# Shaping an antibody against a Paenibacillus gp18 domain protein

The target is a Paenibacillus protein containing a cyanophage baseplate Pam3 plug gp18 domain. The sequence used here may be just one domain of it.

Target: MYRLNINKAAVPYRFEVVIANVRYQWEIRYNDMFDFFTVDLSTGGEVLVVGEPLVYGSSLFQSMGDERFPRFTITPLDQSGIVETVTWGTLQETVFLEVEP

Starting antibody Fv: VH: EVQLVESGGGLVQPGGSLRLSCAASGFTFDLYAMSWVRQAPGKGLEWVASIRIKDGTTDYADSVKGRFTISADTSKNTAYLQMNSLRAEDTAVYYCARSDDLLHYFDLWGQGTLVTVSS VL: DIQMTQSPSSLSASVGDRVTITCRASQDIRLWLAWYQQKPGKAPKLLIYSADYLQSGVPSRFSGSGSGTDFTLTISSLQPEDFATYYCQQNRNDPYTFGQGTKVEIK

Modelled complex:
């Protein structure tokens, strides 16, 4: 089981991750008014997406045919299937960013 | 230049100890995981241990748990395998290998260092 | 543990031949499979990851396919430098197990 870990207590913050030999910069933000998270994604100084929301069960970065995005799917999911929302209370508690080929 | 260089292999008696080193260069060390994979003479490949460099999380094959310890020193860009209570079945070429922090596809390998455990 | 079984254990082929190697997992590994090439006296080299993604710098005559439990590595036109042993590896769950290898010999 492969998960991309977020330090939600540190939001907003930036971190780098290598996925399939491509270095990506992630910036995680939290909207405390509406209780949701967003991701900005860039690579090689090029911004790929700004404000991508973390939505339960929806794979991040759904961009048809754009090979600049990660080759793996990254989806907020709860293994138990009980929780169906991504909130401050659920992210990294019961809902995790699951990584699949 | 991106590379991994193992050292520390040799001949050791059963029950002995060795420490292997894997010096990394040419890439940002703490963005990756480092692993040891071994190959007994004439045999296939066996994963031994992994360490996630960012947070030090380790994992071991059952055959080496309690005897081997993987570690890393980020200031030296070096991973280590401390091997204690060595047995004849530990005889192998030991490779260090790099993978993505999240994934265990080994996209970079060192040249290997031979460990022979023999009385 | 997830066991990986390769077939055949060895084969001989001529330059220009199409070569197919199979790998079977004892459990569903979805697409969590890699292929490696190892030449005598050398470290393994990653060829294919995620079942069918070609690693950078690997010749396009190599390809992978499959999902779940059955996987295939194909060399479309065998070259003299392809004499090697090939390993599959699952990385869905630890321990990250390898197949026993397939030795490819050039006639």
């Amino acid at each position: 089981m492969y998960r991309l870990n977020i330090n939600k207590a540190a939001v907003p913050y930036r971190f780098e991750v290598v996925i399939a030999n491509v270095r990506y910069q992630w910036e995680i933000r939290y909207n405390d008014m509406f209780d949701f998270f967003t991701v900005d994604l860039s690579t090689g100084g090029e911004v790929l997406v700004v404000g991508e929301p973390l939505v339960y069960g929806s794979s991040l970065f759904q961009s048809m045919g754009d090979e600049r995005f990660p080759r793996f799917t990254i989806t907020p999911l709860d293994q138990s299937g009980i929780v169906e929302t991504v909130t401050w209370g659920t992210l990294q508690e019961t809902v995790f960013l699951e990584v699949e080929p | 230049e991106v590379q991994l260089v193992e050292s520390g292999g040799g001949l050791v008696q059963p029950g002995g100890s060795l420490r292997l080193s894997c010096a990394a260069s040419g890439f940002t060390f703490d963005l990756y995981a480092m692993s040891w994979v071994r190959q007994a003479p004439g045999k296939g490949l066996e994963w031994v241990a992994s360490i996630r460099i960012k947070d030090g999380t380790t994992d071991y094959a059952d055959s080496v748990k309690g005897r081997f310890t993987i570690s890393a020193d980020t200031s030296k860009n070096t991973a280590y395998l401390q091997m204690n209570s060595l047995r004849a079945e530990d005889t192998a070429v030991y490779y260090c290998a790099r993978s993505d922090d999240l994934l265990h596809y080994f996209d970079l390998w060192g040249q290997g260092t031979l460990v022979t455990v023999s009385s | 543990d997830i066991q990986m079984t390769q077939s055949p254990s060895s084969l001989s082929a001529s330059v220009g031949d199409r070569v197919t190697i199979t790998c079977r997992a004892s459990q569903d590994i979805r697409l969590w499979l890699a292929w490696y090439q190892q030449k005598p006296g050398k470290a393994p080299k990653l060829l294919i990851y995620s079942a069918d993604y070609l690693q950078s710098g690997v010749p396009s005559r190599f390809s992978g396919s499959g999902s779940g439990t059955d996987f295939t590595l194909t060399i479309s036109s065998l070259q003299p430098e392809d004499f090697a042993t090939y390993y599959c590896q699952q990385n869905r769950n630890d321990p990250y197990t390898f197949g026993q290898g397939t030795k490819v010999e050039i006639k």

The site combines strand residues Tyr2 to Leu4, Glu16 to Ile19, Arg23, Val99 and Glu100 with loop residues Ala20, Asn21, Arg71, Phe72 and Pro101. Antibody residues carry H: (heavy) or L: (light) and are numbered sequentially along each chain; unprefixed residues are the target's.

Every structure and binding verdict here is computed, and none is measured. Each mutant is built from, and compared with, the current leader, called the incumbent.

## H:K54F + L:R30G

H:Lys54 hydrogen-bonds to the backbone of Glu16, and L:Arg30 forms a salt bridge with Glu100. With both replaced, predicted affinity falls, and the starting design remains the incumbent. The model cannot place this mutant reliably. Neither new side chain can make the old polar contact, and the lost salt bridge is a plausible cost.

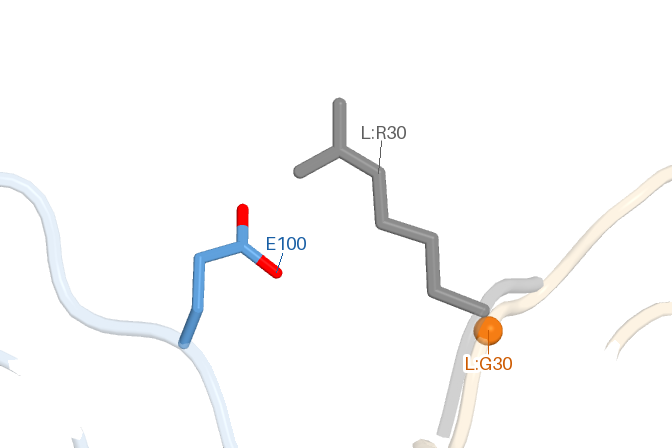
L:R30G beside Glu100, with the old side chain in gray, the new one in orange and the target in blue. Here and below, any dashes link polar atoms that lie close in one sampled model; the text follows the consensus of the predictions, so the two can differ.

## H:K54E + L:Y53Q + L:D94F

H:Lys54 again gives up its bond to Glu16. L:Tyr53 lies against Arg71, while L:Asp94 has no lasting contact. This mutant is predicted to bind better and becomes the incumbent.

H:Glu54 grazes Asn5, L:Phe94 grazes Tyr2, and L:Gln53 stays against Arg71. Elsewhere, H:Arg52 bonds to the Arg3 backbone and H:Leu102 reaches Val99, though H:Leu31 loses Arg23, H:Arg98 loses Asn21 and H:Asp100 loses Val18. The gain may come from this overall resettling.

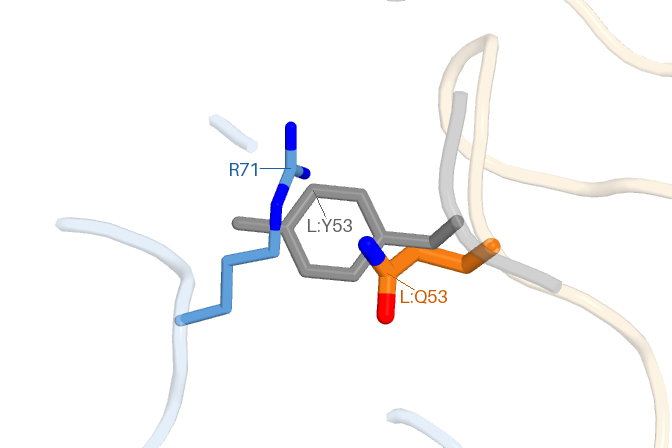
L:Y53Q next to Arg71.

## H:R52Y + H:Y105R + L:R92Y

H:Arg52 holds the new bond to Arg3. H:Tyr105 brushes Ala20 and Asn21, and L:Arg92 brushes Met1 and Tyr2. Computed binding goes down sharply, and no dependable pose emerges. Losing the Arg3 bond could matter, as could putting a charge where an aromatic ring may support CDR-H3.

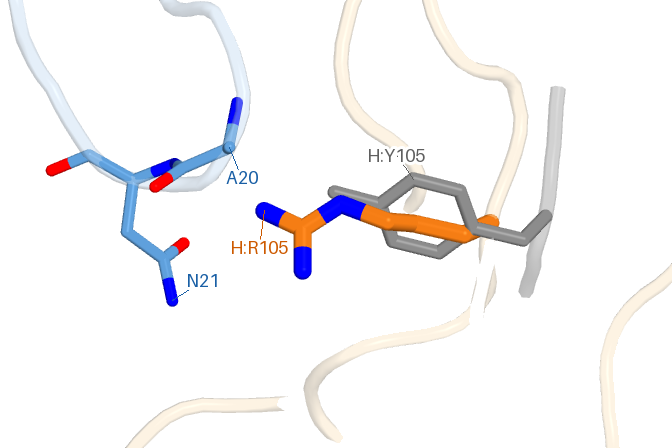
H:Y105R near Ala20 and Asn21.

## H:D55A + H:D100Q + H:L103K

H:Asp55 hydrogen-bonds to Asn5, H:Asp100 bonds to the Ala20 backbone, and H:Leu103 rests against Phe72 and Pro101. The mutant is far less likely to bind, by the model, which finds no convincing placement. Two hydrogen bonds are at risk, and lysine's charge probably suits that nonpolar patch poorly.

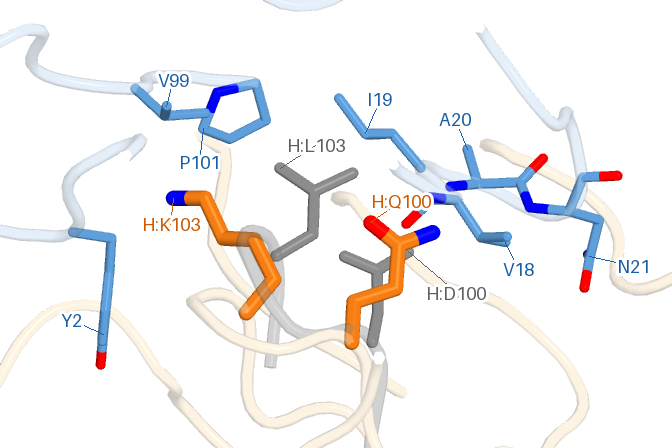
H:L103K and H:D100Q laid onto the incumbent's pose, among Tyr2, Val18 to Asn21, Val99 and Pro101.

## H:D101Q + H:Y105F + L:N91T

H:Asp101 has no regular partner on the target, H:Tyr105 skims Ala20 and Asn21, and the L:Asn91 backbone bonds to Tyr2. Predicted affinity rises, and all three replacements are carried forward.

The new residues touch little: H:Gln101 brushes Val18, L:Thr91 brushes Tyr2, and H:Phe105 has no persistent contact. However, H:Asp100 now lies against Val18 and Ile19, and H:Leu31 regains Arg23, while the H:Arg52 bond to Arg3 and an L:Trp32 bond to Glu100 disappear. Shedding a charge and a hydroxyl may help CDR-H3 settle on the hydrophobic strand.

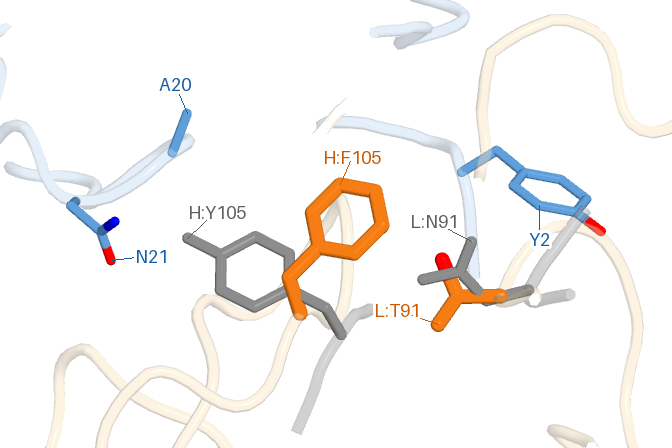
L:N91T and H:Y105F with Tyr2, Ala20 and Asn21.

## H:M34I + L:Y96F

Neither H:Met34 nor L:Tyr96 touches the target consistently. Computed binding goes up, making this the incumbent. H:Ile34 also stays off the target, and L:Phe96 only grazes Tyr2. The contacts do not explain the gain, though better packing within the antibody is one possibility.

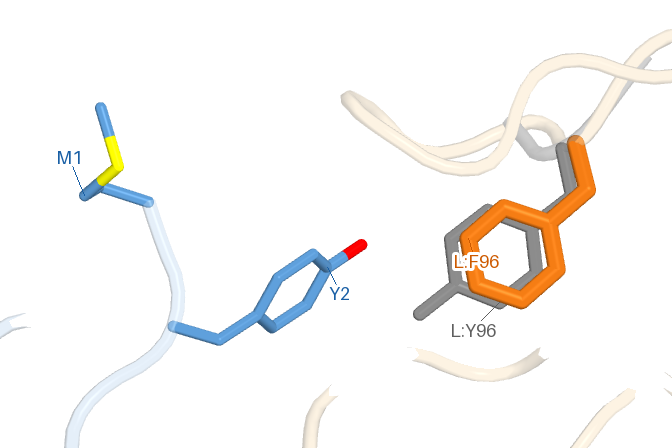
L:Y96F near Met1 and Tyr2.

## H:D100S + H:L102Y

H:Asp100 sits against Val18 and Ile19 and bonds to the Ala20 backbone. H:Leu102 nestles among Arg3, Leu4, Ile19 and Val99. The pair is predicted to bind far worse.

H:Tyr102 keeps leucine's partners and adds Val17, but H:Ser100 only skims its neighbors and loses the hydrogen bond. H:Leu31 also leaves Arg23. The lost Ala20 anchor is a likely cause, although tyrosine's bulk could contribute.

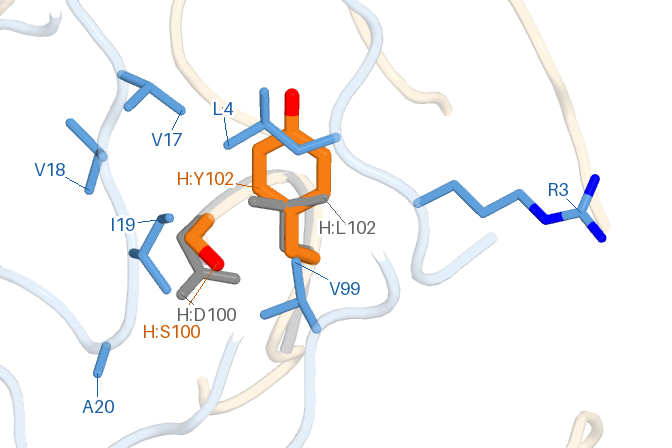
H:L102Y and H:D100S with Arg3, Leu4, Val17 to Ala20 and Val99.

## H:F105V + L:T91F

H:Phe105 makes no regular target contact, and in the incumbent L:Thr91 bonds to Tyr2 through its backbone. Predicted affinity falls steeply, and the pose becomes uncertain. Both positions typically lie near the junction of the two chains, so shrinking one and enlarging the other may distort the binding surface.

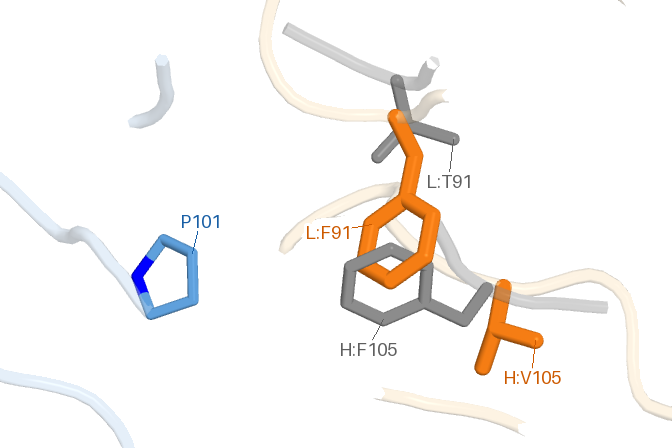
L:T91F and H:F105V, shown with Pro101.

## H:Y32L + L:L31G + L:N93Q

H:Tyr32 leans on Val18, L:Leu31 covers Pro101, and L:Asn93 lightly meets Tyr2. By the model, this mutant is less likely to bind.

H:Leu32 and L:Gln93 keep the old contacts, but L:Gly31 scarcely reaches Pro101. H:Leu31 loses Arg23, and H:Leu103 loses Glu100. Reduced packing seems to outweigh new hydrogen bonds from H:Asp107 to Asn21 and from L:Trp32 to Glu100.

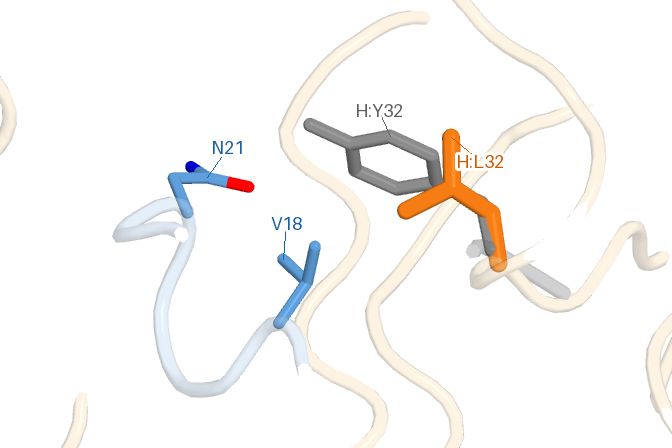
H:Y32L near Val18 and Asn21.

## H:R98T + L:R92S + L:N93D

H:Arg98 now has no lasting target contact, while L:Arg92 and L:Asn93 just brush Tyr2. Computed binding drops a long way.

H:Thr98 stays off the target, L:Ser92 still brushes Tyr2, and L:Asp93 drifts away. The contacts of H:Leu31 with Arg23 and H:Leu103 with Glu100 vanish, though L:Trp32 bonds to Glu100. The cause may be indirect: H:Arg98 could brace CDR-H3, and the more negative charge could be unwelcome near Glu100.

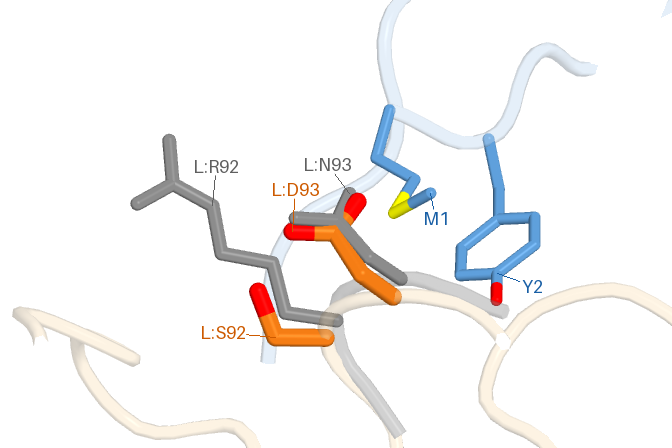
L:R92S and L:N93D near Met1 and Tyr2.

## H:Y32L + L:L31M + L:T91V

H:Tyr32 contacts Val18, L:Leu31 contacts Pro101, and the L:Thr91 backbone bonds to Tyr2. The mutant is predicted to bind much worse.

L:Met31 and L:Val91 preserve those interactions, but H:Leu32 slips off Val18. H:Leu102 and H:Leu103 both lose Ile19, the latter picking up Phe72, and H:Asp30 forms a salt bridge with Arg23 as H:Leu31 leaves it. The heavy chain's weaker hold on Val18 and Ile19 is the likeliest explanation.

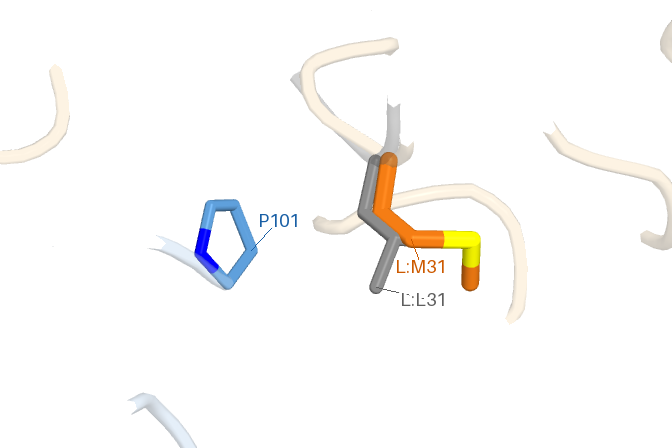
L:L31M beside Pro101.

## H:F105Y + L:Q53Y + L:T91N

These replacements restore three starting residues. In the incumbent, H:Phe105 stays clear of the target, L:Gln53 hydrogen-bonds to Arg71, and the L:Thr91 backbone bonds to Tyr2. Predicted affinity falls markedly.

L:Asn91 keeps the backbone bond, but L:Tyr53 merely rests against Arg71. H:Tyr105 brushes Ala20 and Asn21, and H:Leu103 trades Glu100 and Pro101 for Phe72. That shift and the lost Arg71 bond may both count.

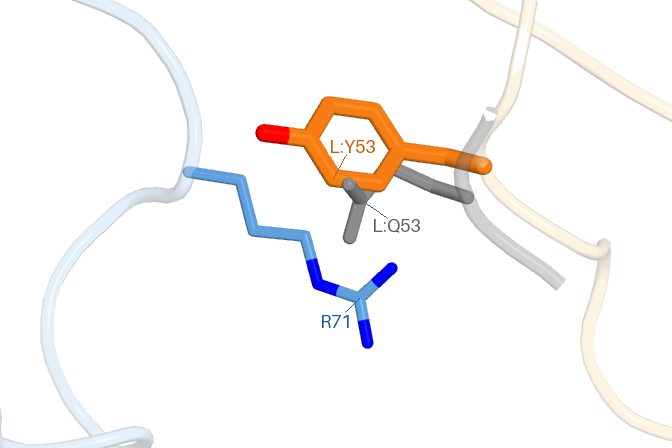
L:Q53Y next to Arg71.

## H:Y32L + H:D100G + L:F96Y

H:Tyr32 touches Val18, H:Asp100 spans Val18 to Ala20, and L:Phe96 grazes Tyr2. The model makes this mutant far less likely to bind.

H:Leu32 and H:Gly100 both lose their hold on the target. L:Tyr96 gains packing and a hydrogen bond with Tyr2, and H:Asp30 pairs with Arg23. Those additions apparently cannot repay the loss along Val18 to Ala20.

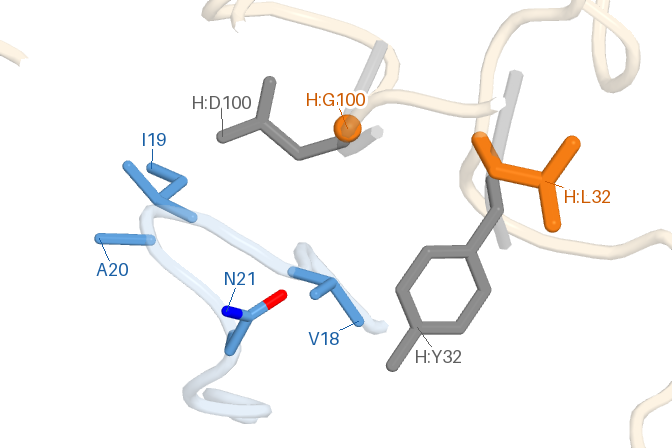
H:D100G and H:Y32L beside Val18 to Asn21.

## H:R98K + H:Q101P + H:L103V

H:Arg98 is off the target, H:Gln101 skims Val18, and H:Leu103 fits among Ile19, Ala20, Glu100 and Pro101. Computed binding goes down heavily, with no trustworthy pose. Proline may force CDR-H3 into another shape, and valine may be too short to reach leucine's partners.

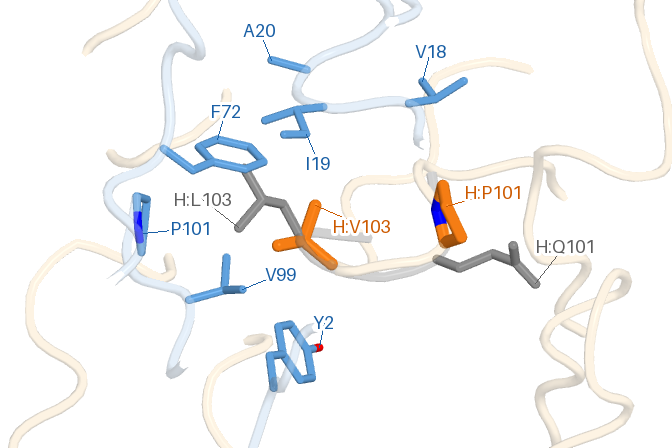
H:L103V and H:Q101P with Tyr2, Val18 to Ala20, Phe72, Val99 and Pro101.

## L:S50W + L:F94L

L:Ser50 lightly touches Pro101, and L:Phe94 does the same at Tyr2. This mutant is predicted to bind far worse, and its placement is unresolved. Tryptophan may be too large for the space beside Pro101, though losing the L:Phe94 ring could also matter.

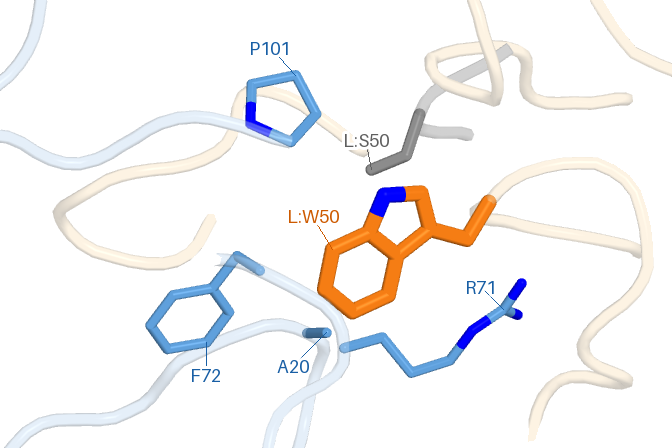
L:S50W among Ala20, Arg71, Phe72 and Pro101.

## H:F105Y + L:F96L

H:Phe105 has no consistent target contact, and L:Phe96 just reaches Tyr2. Predicted affinity falls a long way.

L:Leu96 still grazes Tyr2, while H:Tyr105 brushes Ala20 and Asn21, and H:Leu103 loses Ile19 and Glu100. H:Leu103 also shifts in the earlier H:F105Y mutant, which suggests that the hydroxyl disturbs its seating. Neither mutant tests that replacement alone.

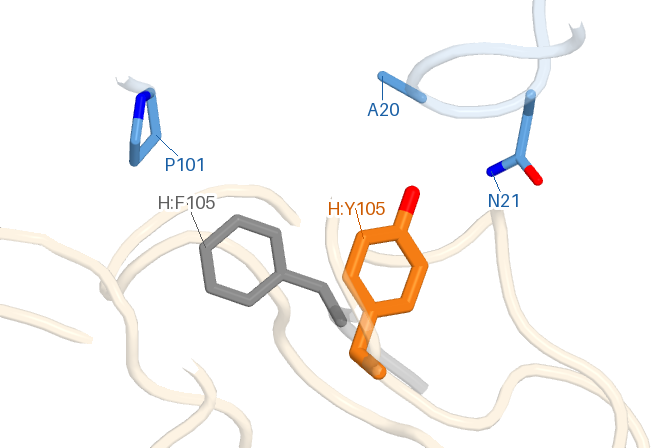
H:F105Y near Ala20, Asn21 and Pro101.

## The resulting design

The best design is the incumbent established by H:M34I + L:Y96F, which also carries H:K54E + H:D101Q + H:Y105F + L:Y53Q + L:N91T + L:D94F. It is predicted to bind far better than the start, with moderate confidence in the modelled interface.

Final sequence: VH: EVQLVESGGGLVQPGGSLRLSCAASGFTFDLYAISWVRQAPGKGLEWVASIRIEDGTTDYADSVKGRFTISADTSKNTAYLQMNSLRAEDTAVYYCARSDQLLHFFDLWGQGTLVTVSS VL: DIQMTQSPSSLSASVGDRVTITCRASQDIRLWLAWYQQKPGKAPKLLIYSADQLQSGVPSRFSGSGSGTDFTLTISSLQPEDFATYYCQQTRNFPFTFGQGTKVEIK

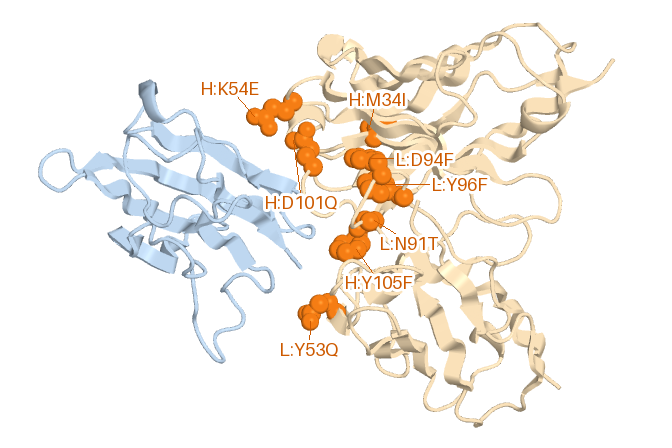
The whole final complex, with the target in pale blue, the antibody in pale orange and side chains that differ from the start as orange spheres.

## What this target wants

Since every mutant combines replacements, preferences at single positions are inferences. The predictions favor a compact hydrophobic center, with H:Leu102 against Leu4, Ile19 and Val99, and H:Leu103 bridging Ile19 and Ala20 to Glu100 and Pro101. Beside them, H:Asp100 anchors the Ala20 backbone, while H:Tyr32 and H:Leu31 cover Val18.

On the light chain, the favored arrangement has L:Trp32 spanning Tyr2 and Val99 to Pro101, H:His104 joining it at Tyr2, and L:Leu31 covering Pro101. Polar partners line the rim: L:Arg30 for Glu100, L:Gln53 for Arg71, H:Thr28 for Arg23 and the L:Thr91 backbone for Tyr2. Phenylalanine at H:105 and L:96 seems to help despite little direct contact.

The predictions argue against giving up H:Asp100 or H:Tyr32, charging or shortening H:Leu103, placing proline at H:101, and adding large rings at L:50 or L:91. Above all, they favor keeping the hold on Val18 to Ala20, because extra hydrogen bonds elsewhere never make up for its loss in these mutants.